The target is ATP synthase subunit delta from Gammaproteobacteria.

Target sequence: MADNNTIARPYAHAAFDLARDAGELGPWSDALNIAGSLLADGQAAKFLASPKLKDAERLTFLTGLITSAGGNNVVFDGSNKQGENFLKLLIEYDRVDVLPEIAVHFDQLKAAVENTIDVTVTAAVALSDAQQQEIASALKARLGRDVRLTMETNDTLIGGAIIRAGDVVIDGSLRARLQGLATALTA

Starting binder sequence: SSERIERAIARIKKVVLKVVLKIIREFFKQLEGIEDDDDDDDSEEEKEKLFKRMKRRLKKQGKKFRKALKAVKNSDDDDDDDEFQRIIAKLQ

The two are predicted to dock like this:
Amino acid sequence: MADNNTIARPYAHAAFDLARDAGELGPWSDALNIAGSLLADGQAAKFLASPKLKDAERLTFLTGLITSAGGNNVVFDGSNKQGENFLKLLIEYDRVDVLPEIAVHFDQLKAAVENTIDVTVTAAVALSDAQQQEIASALKARLGRDVRLTMETNDTLIGGAIIRAGDVVIDGSLRARLQGLATALTA
Amino acid sequence: SSERIERAIARIKKVVLKVVLKIIREFFKQLEGIEDDDDDDDSEEEKEKLFKRMKRRLKKQGKKFRKALKAVKNSDDDDDDDEFQRIIAKLQ
């Protein structure tokens, strides 16, 4: 019998893809962690595994359990079709007890996506690969996140660069900006 | 969002989880106590009544939790710990 972490991985990926495509990573993470906490204790898992229950009853109770502890989260309250179908799938394949591991793997996937920041560098001329790597390394060291650079050229710039990370824009000469980052690293 | 409000919400969530698990334990014991070795109608009716009570109690607990969340978010930041303890007591 495969262990629960091996079983959980494809379910976590499926949930992650659904949540990402819907822009609901936060709500799905919260809902999965509530469900995982309820099932990790063992008492709820034993109740849901009772041979006295039918699968429709398991779904009703599982949604009721999650909703009772979910506040305003609606992913598993019966009103979200994708959330309801996800729980039905787990019940059908007898995988409800894997929810703790699903929640852990979902959050690992969510963290990996959220730990990368997109940075646009606009310079008068194309930067070399070495210069790009230096910029990415300096930004990663300061931000604590992996950096994905997009390079642009604007020949109206005179020796300077514009570094855009989300809503933050850093303007000035490339040397001065790299010096400022180097100084922050030694402080 | 205030870190104090987020900490209060986290504490409320832990309390609610414990309450919901106690509710489940109570109903599991009652379910196991229903005689299952004959297919008479009294056994099925008893199970249906148990399921209705469980659903109603979980729904009521969910309402209590949402009220507690609203009370915490609407309170002044430093009102007092007595109000928070009253909120916690109502959940239990």
């Amino acid at each position: 019998m495969a262990d629960n972490n091996t079983i959980a991985r494809p379910y976590a990926h499926a949930a992650f893809d659904l949540a990402r495509d819907a822009g609901e990573l936060g709500p799905w993470s919260d809902a999965l962690n509530i469900a995982g906490s309820l099932l990790a204790d063992g008492q709820a898992a034993k109740f849901l595994a009772s041979p006295k229950l039918k699968d429709a009853e398991r779904l009703t109770f599982l949604t009721g359990l999650i909703t009772s502890a979910g506040g305003n989260n609606v992913v598993f309250d019966g009103s979200n079709k994708q959330g309801e179908n996800f729980l039905k799938l787990l019940i059908e394949y007898d995988r409800v007890d894997v929810l703790p591991e699903i929640a852990v793997h979902f959050d690992q996937l969510k963290a990996a996506v959220e730990n990368t920041i997109d940075v646009t560098v606009t310079a008068a001329v194309a930067l070399s690969d070495a210069q790009q790597q230096e910029i990415a390394s300096a930004l990663k060291a300061r931000l604590g996140r992996d950096v994905r650079l997009t390079m642009e050229t604007n020949d109206t710039l005179i020796g300077g660069a514009i570094i855009r990370a989300g809503d933050v824009v850093i303007d000035g000469s490339l040397r001065a900006r790299l010096q400022g980052l180097a100084t922050a690293l030694t402080a | 969002s205030s870190e104090r409000i987020e900490r209060a919400i986290a504490r409320i969530k832990k309390v609610v989880l414990k309450v919901v698990l106690k509710i489940i334990r109570e109903f599991f014991k009652q379910l196991e106590g229903i005689e299952d070795d004959d297919d008479d109608d009294d056994s099925e009716e008893e199970k249906e009544k148990l399921f209705k009570r469980m659903k109603r109690r979980l729904k009521k607990q969910g309402k209590k939790f949402r009220k507690a969340l609203k009370a915490v978010k609407n309170s002044d930041d430093d009102d007092d710990d007595d109000e928070f303890q009253r909120i916690i007591a109502k959940l239990q």

All structures and effects here are computed predictions, and none has been measured.

## Variant 1

Q: Leu58, in the binder's second helix, rests against the target's Leu65 and Ser68. If we swap in Leu58Tyr, does the binder hold on any differently?

A: Yes, it is predicted to lose much of its hold, and no reliable bound arrangement emerges. The site may suit a compact, nonpolar side chain better than a long ring with a polar tip. The starting sequence remains the working design.

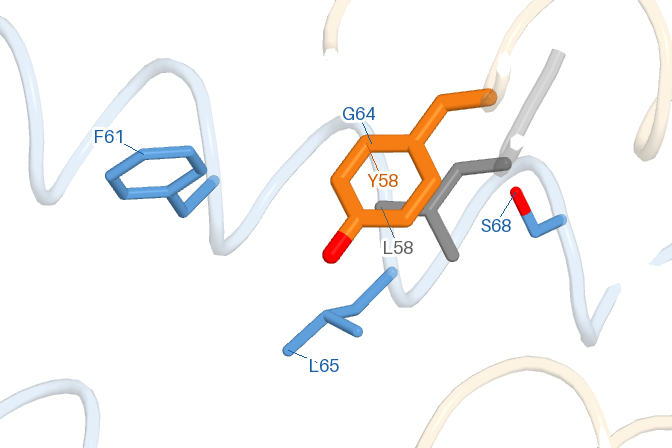
Leu58Tyr beside target Phe61, Gly64, Leu65 and Ser68, with the old side chain gray, the new one orange and target residues blue. Dashes in these pictures mark polar contacts in a single prediction; the description keeps to bonds found in a majority of the models.

## Variant 2

Q: Binder Lys13 forms a salt bridge with target Asp30, the backbone of loop residue Ile34 hydrogen-bonds to target Lys52, and Phe51 lies against target Leu53, Glu57 and Phe61. Is it true that Lys13Tyr, Ile34Lys and Phe51Val together would leave binding unaffected?

A: No, predicted binding drops sharply, with no dependable placement on the target. The mutations remove a charge pair, put a positive charge near a target lysine and shrink a nonpolar contact. Any of these could be responsible, and none is kept.

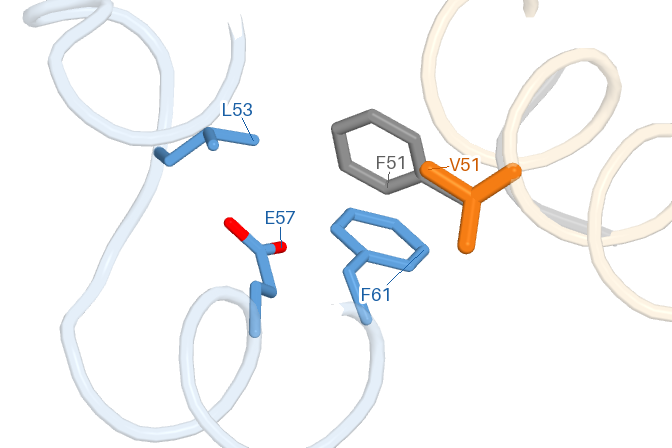
Phe51Val, overlaid on the earlier design's pose, with target Leu53, Glu57 and Phe61.

## Variant 3

Q: Binder Arg25 touches target Gln43, Gly62 grazes target Thr67 and Ser68, and Arg66 meets target Gly71. Arg25Gln, Gly62Ala and Arg66Leu: good idea or bad idea for binding?

A: Bad idea, by the prediction: binding falls steeply and the binder's position becomes uncertain. Losing two positive charges might matter, as might adding a methyl group close to the target, but the effects cannot be separated. The working design stands.

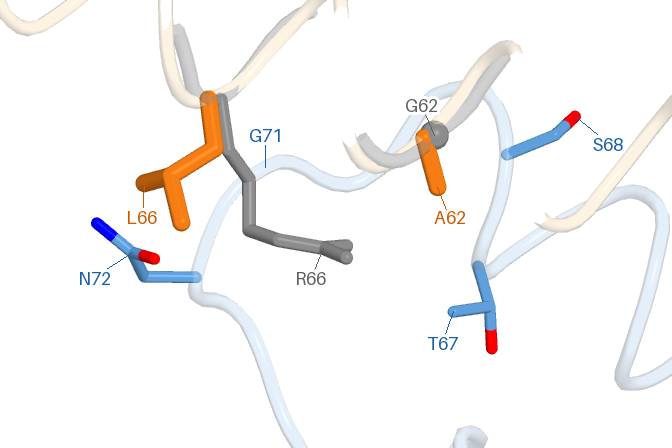
Arg66Leu and Gly62Ala, overlaid on the earlier design's pose, with target Thr67, Ser68, Gly71 and Asn72.

## Variant 4

Q: Binder Leu17 contacts target Ser37 and Leu38, Leu31 contacts target Phe47 and Lys52 with a backbone hydrogen bond to the latter, and Leu58 contacts target Leu65 and Ser68. With Leu17Ile, Leu31Met and Leu58Asp, does the grip change?

A: Yes, the modelled grip is far weaker, and no convincing complex forms. Aspartate is a natural suspect, since burying a charge against a leucine is costly, though the other two mutations may contribute. All three are dropped.

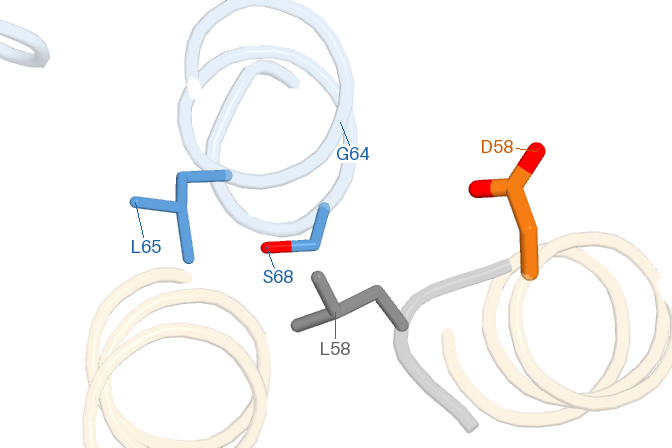
Leu58Asp, overlaid on the earlier design's pose, with target Gly64, Leu65 and Ser68.

## Variant 5

Q: Phe28, in the binder's first helix, sits against target Lys46 and Phe47. Would Phe28Tyr leave binding unaffected?

A: No, predicted binding rises greatly. Tyr28 keeps both contacts and reaches target Gln43, while binder Val20 picks up target Ala69. The ring probably preserves the packing as the hydroxyl suits the polar surroundings, although no new hydrogen bond is evident. This becomes the working design.

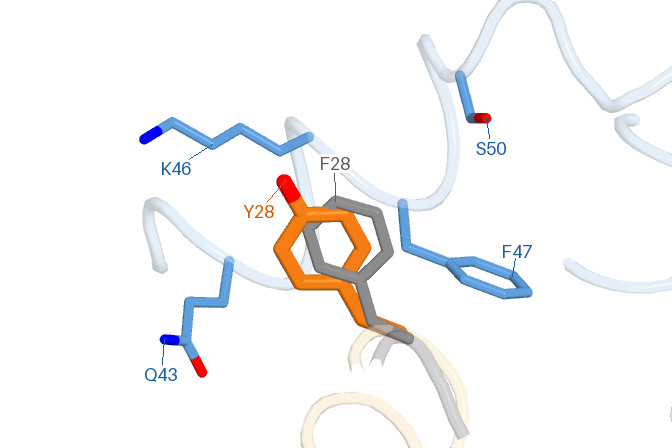
Phe28Tyr with target Gln43, Lys46, Phe47 and Ser50.

## Variant 6

Q: Binder Leu21 lies on target Leu38 and Asp41, Ile24 on target Ala44, Phe47 and Leu65, and Leu58 on target Gly64, Leu65 and Ser68. Are Leu21Val, Ile24Phe and Leu58Phe a good or bad idea for binding?

A: A bad one: computed affinity plunges, and the binder finds no clear seat. Two new rings may crowd the area around target Leu65, and valine may fall short of Leu38. No single mutation can be blamed, and none is carried forward.

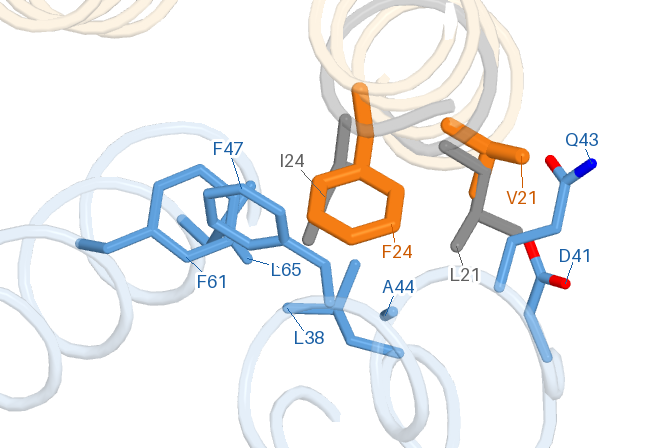
Ile24Phe and Leu21Val with target Leu38, Asp41, Gln43, Ala44, Phe47, Phe61 and Leu65.

## Variant 7

Q: Binder Val16 touches target Ala69, Met54 touches target Phe47 and Phe61, and Lys55 touches target Thr60. If we swap in Val16Asn, Met54Leu and Lys55Phe, does the binder hold on differently?

A: Yes, it is predicted to hold on better. Asn16 hydrogen-bonds to the backbone of target Ser68 and Ala69, while Leu54 and Phe55 keep their predecessors' partners. Binder Phe65 loses target Ala69, and binder Arg66 loses target Gly71. The new hydrogen bonding or firmer nonpolar packing could explain the gain, so credit goes to the set. All three join Tyr28 in the working design.

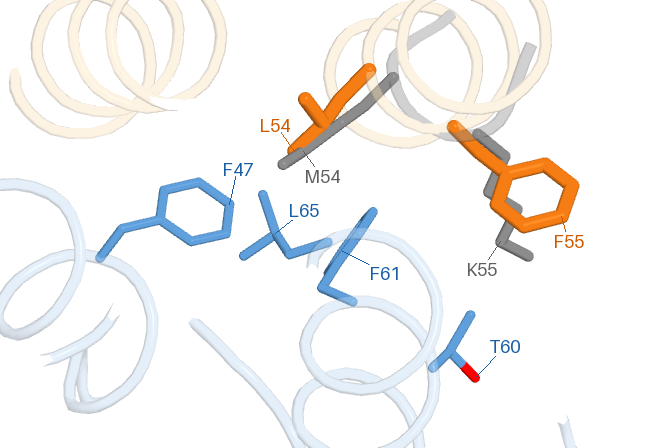
Met54Leu and Lys55Phe with target Phe47, Thr60, Phe61 and Leu65.

## Variant 8

Q: Lys47, in the binder's second helix, hydrogen-bonds to the backbone of target Lys52. Is it true that Lys47Arg would leave binding unaffected?

A: Yes, predicted binding is essentially the same. Arg47 keeps the hydrogen bond and adds a salt bridge to target Glu57, but it also approaches the positive charge of target Lys54. Attraction and repulsion may cancel. The working design keeps lysine.

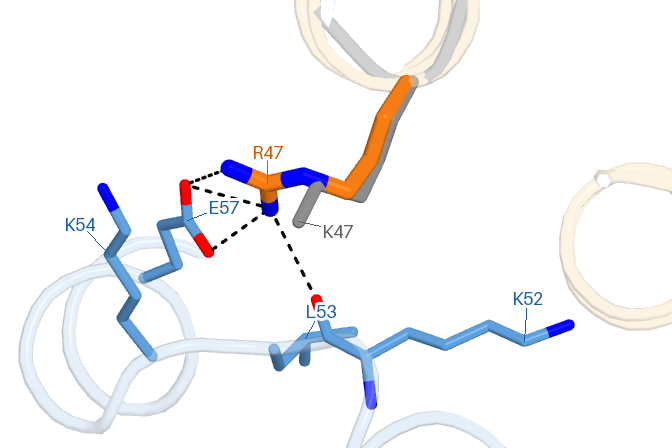
Lys47Arg with target Lys52, Leu53, Lys54 and Glu57.

## Variant 9

Q: Binder Ile12 and Gly33 have no lasting contact with the target, and Phe27 only brushes target Phe47. Ile12Val, Phe27Tyr and Gly33Ala: good idea or bad idea?

A: Bad idea, as modelled binding drops a long way and no trustworthy pose remains. The contacts do not explain this. One of these residues might help shape the binder's own fold. The variant is set aside.

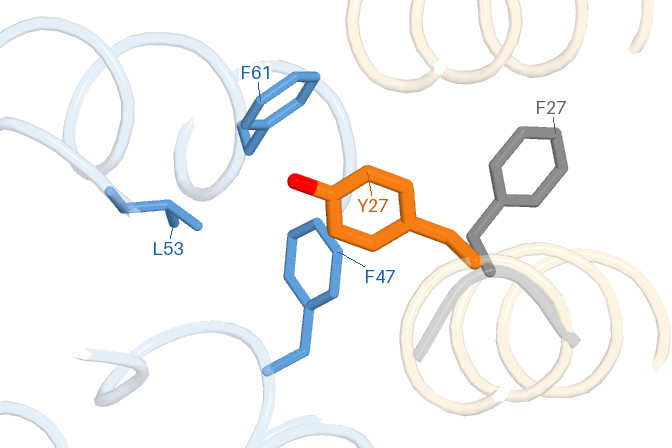
Phe27Tyr, overlaid on the earlier design's pose, with target Phe47, Leu53 and Phe61.

## Variant 10

Q: Binder Val20 meets target Ser68 and Ala69, and Phe27 skims target Phe47. Leu31 nestles against target Phe47 and Lys52, bonding to Lys52 through the backbone. Do Val20Ile, Phe27Tyr and Leu31Trp alter the binder's hold?

A: Yes, the predicted hold is much weaker. Ile20 and Trp31 keep the same neighbors, and Tyr27 makes no stable target contact. Target Lys52 loses its hydrogen bonds with binder residues 31, 34 and 47. Disturbing that target loop is a plausible cause, though this variant cannot show which mutation does it. The working design is unchanged.

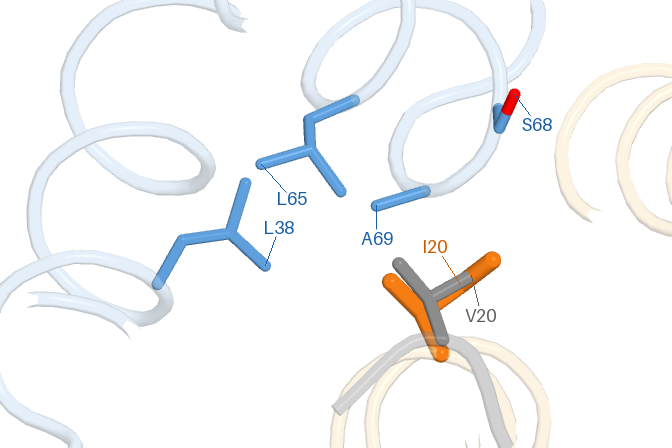
Val20Ile with target Leu38, Leu65, Ser68 and Ala69.

## Variant 11

Q: Binder Val20 still lies on target Ser68 and Ala69, Leu31 on target Phe47 and Lys52, and both Leu31 and Lys47 hydrogen-bond to that lysine. Would Val20Ile, Leu31Trp and Lys47Arg leave binding unaffected?

A: No, predicted binding drops, though less than in the previous variant. Ile20 adds target Leu38, Trp31 adds target Leu53, and binder Phe27 and Phe51 gain packing against target aromatic rings. However, the same hydrogen bonds to Lys52 vanish, and Arg47 sits near its like charge. Binder Asn16 also loses its bond to target Ala69, and Ile24 leaves target Phe47. Extra packing apparently cannot repay these losses, and the mutations are discarded.

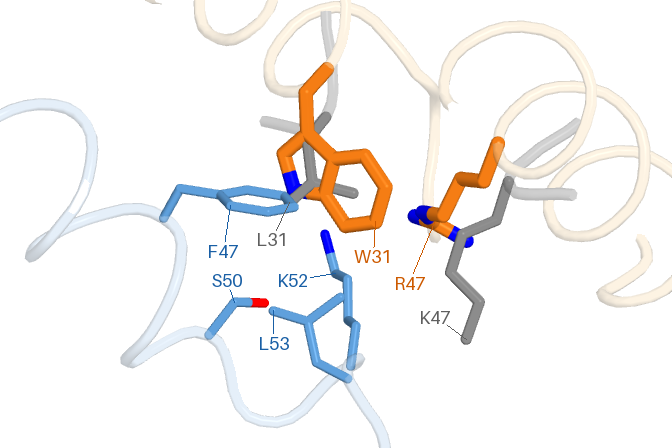
Leu31Trp and Lys47Arg with target Phe47, Ser50, Lys52 and Leu53.

## Variant 12

Q: Ile24, in the binder's first helix, fits against target Ala44, Phe47 and Leu65. Is Ile24Val a good or bad idea for binding?

A: Neither, really: computed binding holds steady. Val24 reaches the same partners, which suggests that a slightly smaller branched side chain is enough for this nonpolar patch. The working design retains isoleucine.

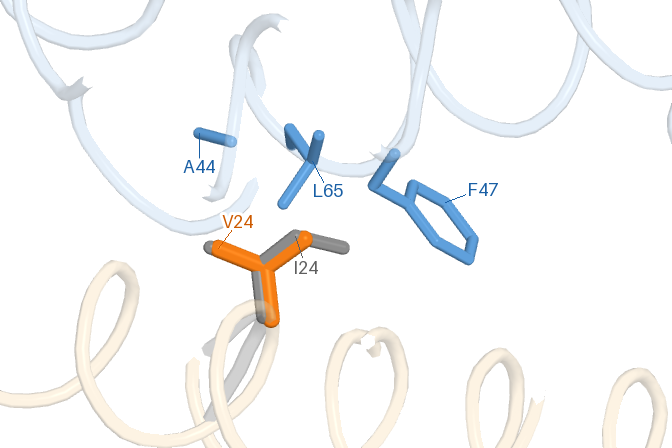
Ile24Val with target Ala44, Phe47 and Leu65.

## Variant 13

Q: Binder Leu31 contacts target Phe47 and Lys52 and shares a backbone hydrogen bond with Lys52. If we swap in Leu31Trp alone, does the binder hold on differently?

A: Yes, it is expected to lose much of its hold. Trp31 touches both residues, but the backbone bonds from binder positions 31 and 34 to Lys52 disappear, as in both earlier tryptophan variants. Binder Ile24 loses target Phe47, while Phe55 gains target Phe61. The bulky ring probably pushes the backbones out of hydrogen-bonding alignment. Leucine stays.

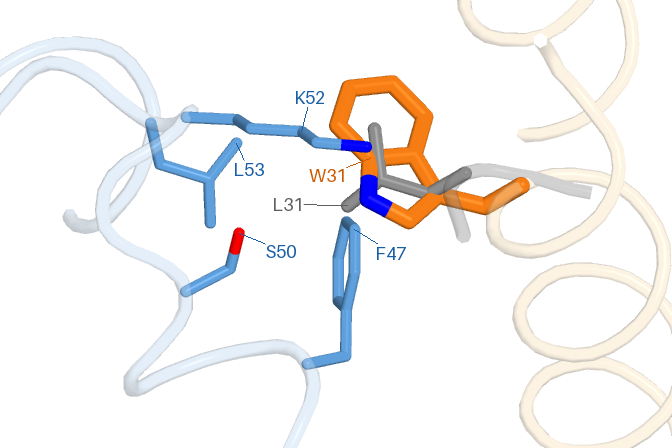
Leu31Trp with target Phe47, Ser50, Lys52 and Leu53.

## Variant 14

Q: Phe65, in the binder's second helix, covers target Gly70 and Gly71. Is it true that Phe65Leu would leave binding unaffected?

A: No, predicted binding falls heavily, with no well-defined complex. Glycines leave the backbone exposed, and a flat ring likely covers that surface better than a branched side chain can. Phenylalanine is retained.

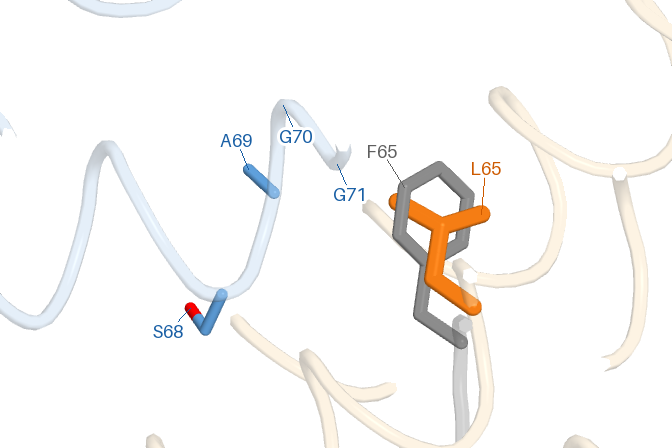
Phe65Leu with target Ser68, Ala69, Gly70 and Gly71.

## Variant 15

Q: Binder Phe51 spans target Leu53, Glu57 and Phe61. Phe51Val by itself: good idea or bad idea?

A: Bad idea, with a large drop in predicted affinity. Val51 reaches only Phe61, and a new contact between binder Phe55 and that same ring does not compensate. Valine seems too short to span the site, which may also have hurt Variant 2. The mutation is not kept.

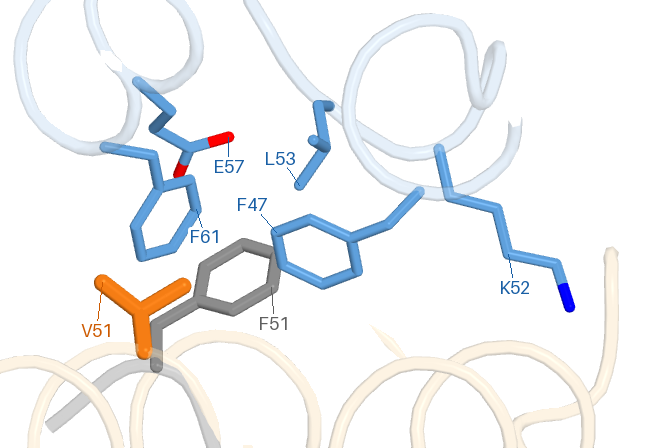
Phe51Val with target Phe47, Lys52, Leu53, Glu57 and Phe61.

## What the predictions favor

The best design overall is Variant 7, carrying Val16Asn, Phe28Tyr, Met54Leu and Lys55Phe. It is predicted to bind far better than the start, with a confidently modelled interface.

Final binder sequence: SSERIERAIARIKKVNLKVVLKIIREFYKQLEGIEDDDDDDDSEEEKEKLFKRLFRRLKKQGKKFRKALKAVKNSDDDDDDDEFQRIIAKLQ

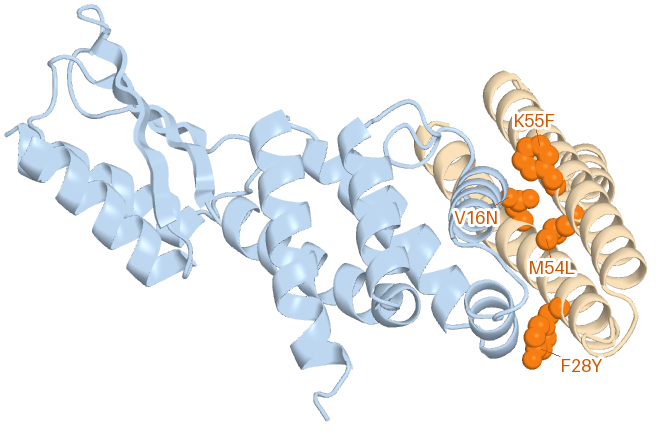
The whole final complex, with the target pale blue, the binder pale orange and side chains that differ from the start as orange spheres.

The predictions favor two binder helices covering the target's nonpolar Leu38, Phe47, Phe61 and Leu65. Aliphatic side chains serve at binder positions 17, 21, 24, 31, 54 and 58, with isoleucine or valine equally suitable at 24. Aromatic rings are favored at 51, against target Leu53, Glu57 and Phe61, and at 65, over the target's glycines. Tyrosine at 28, beside target Gln43, Lys46 and Phe47, gives the clearest single gain.

Polar contacts complete the interface. Binder residues 31, 34 and 47 hydrogen-bond to target Lys52, with lysine or arginine workable at 47, and binder Arg25 pairs with target Asp41. Asn16, which bonds to the backbone of target Ser68 and Ala69, is supported only as a set with Leu54 and Phe55.

The predictions argue against tryptophan at binder position 31, valine at 51, leucine at 65 and tyrosine at 58. Phenylalanine at 24 or 58 and aspartate at 58 are also suspect, though they appear only alongside other mutations. Added bulk that costs the hydrogen bonds to target Lys52 looks like a poor trade.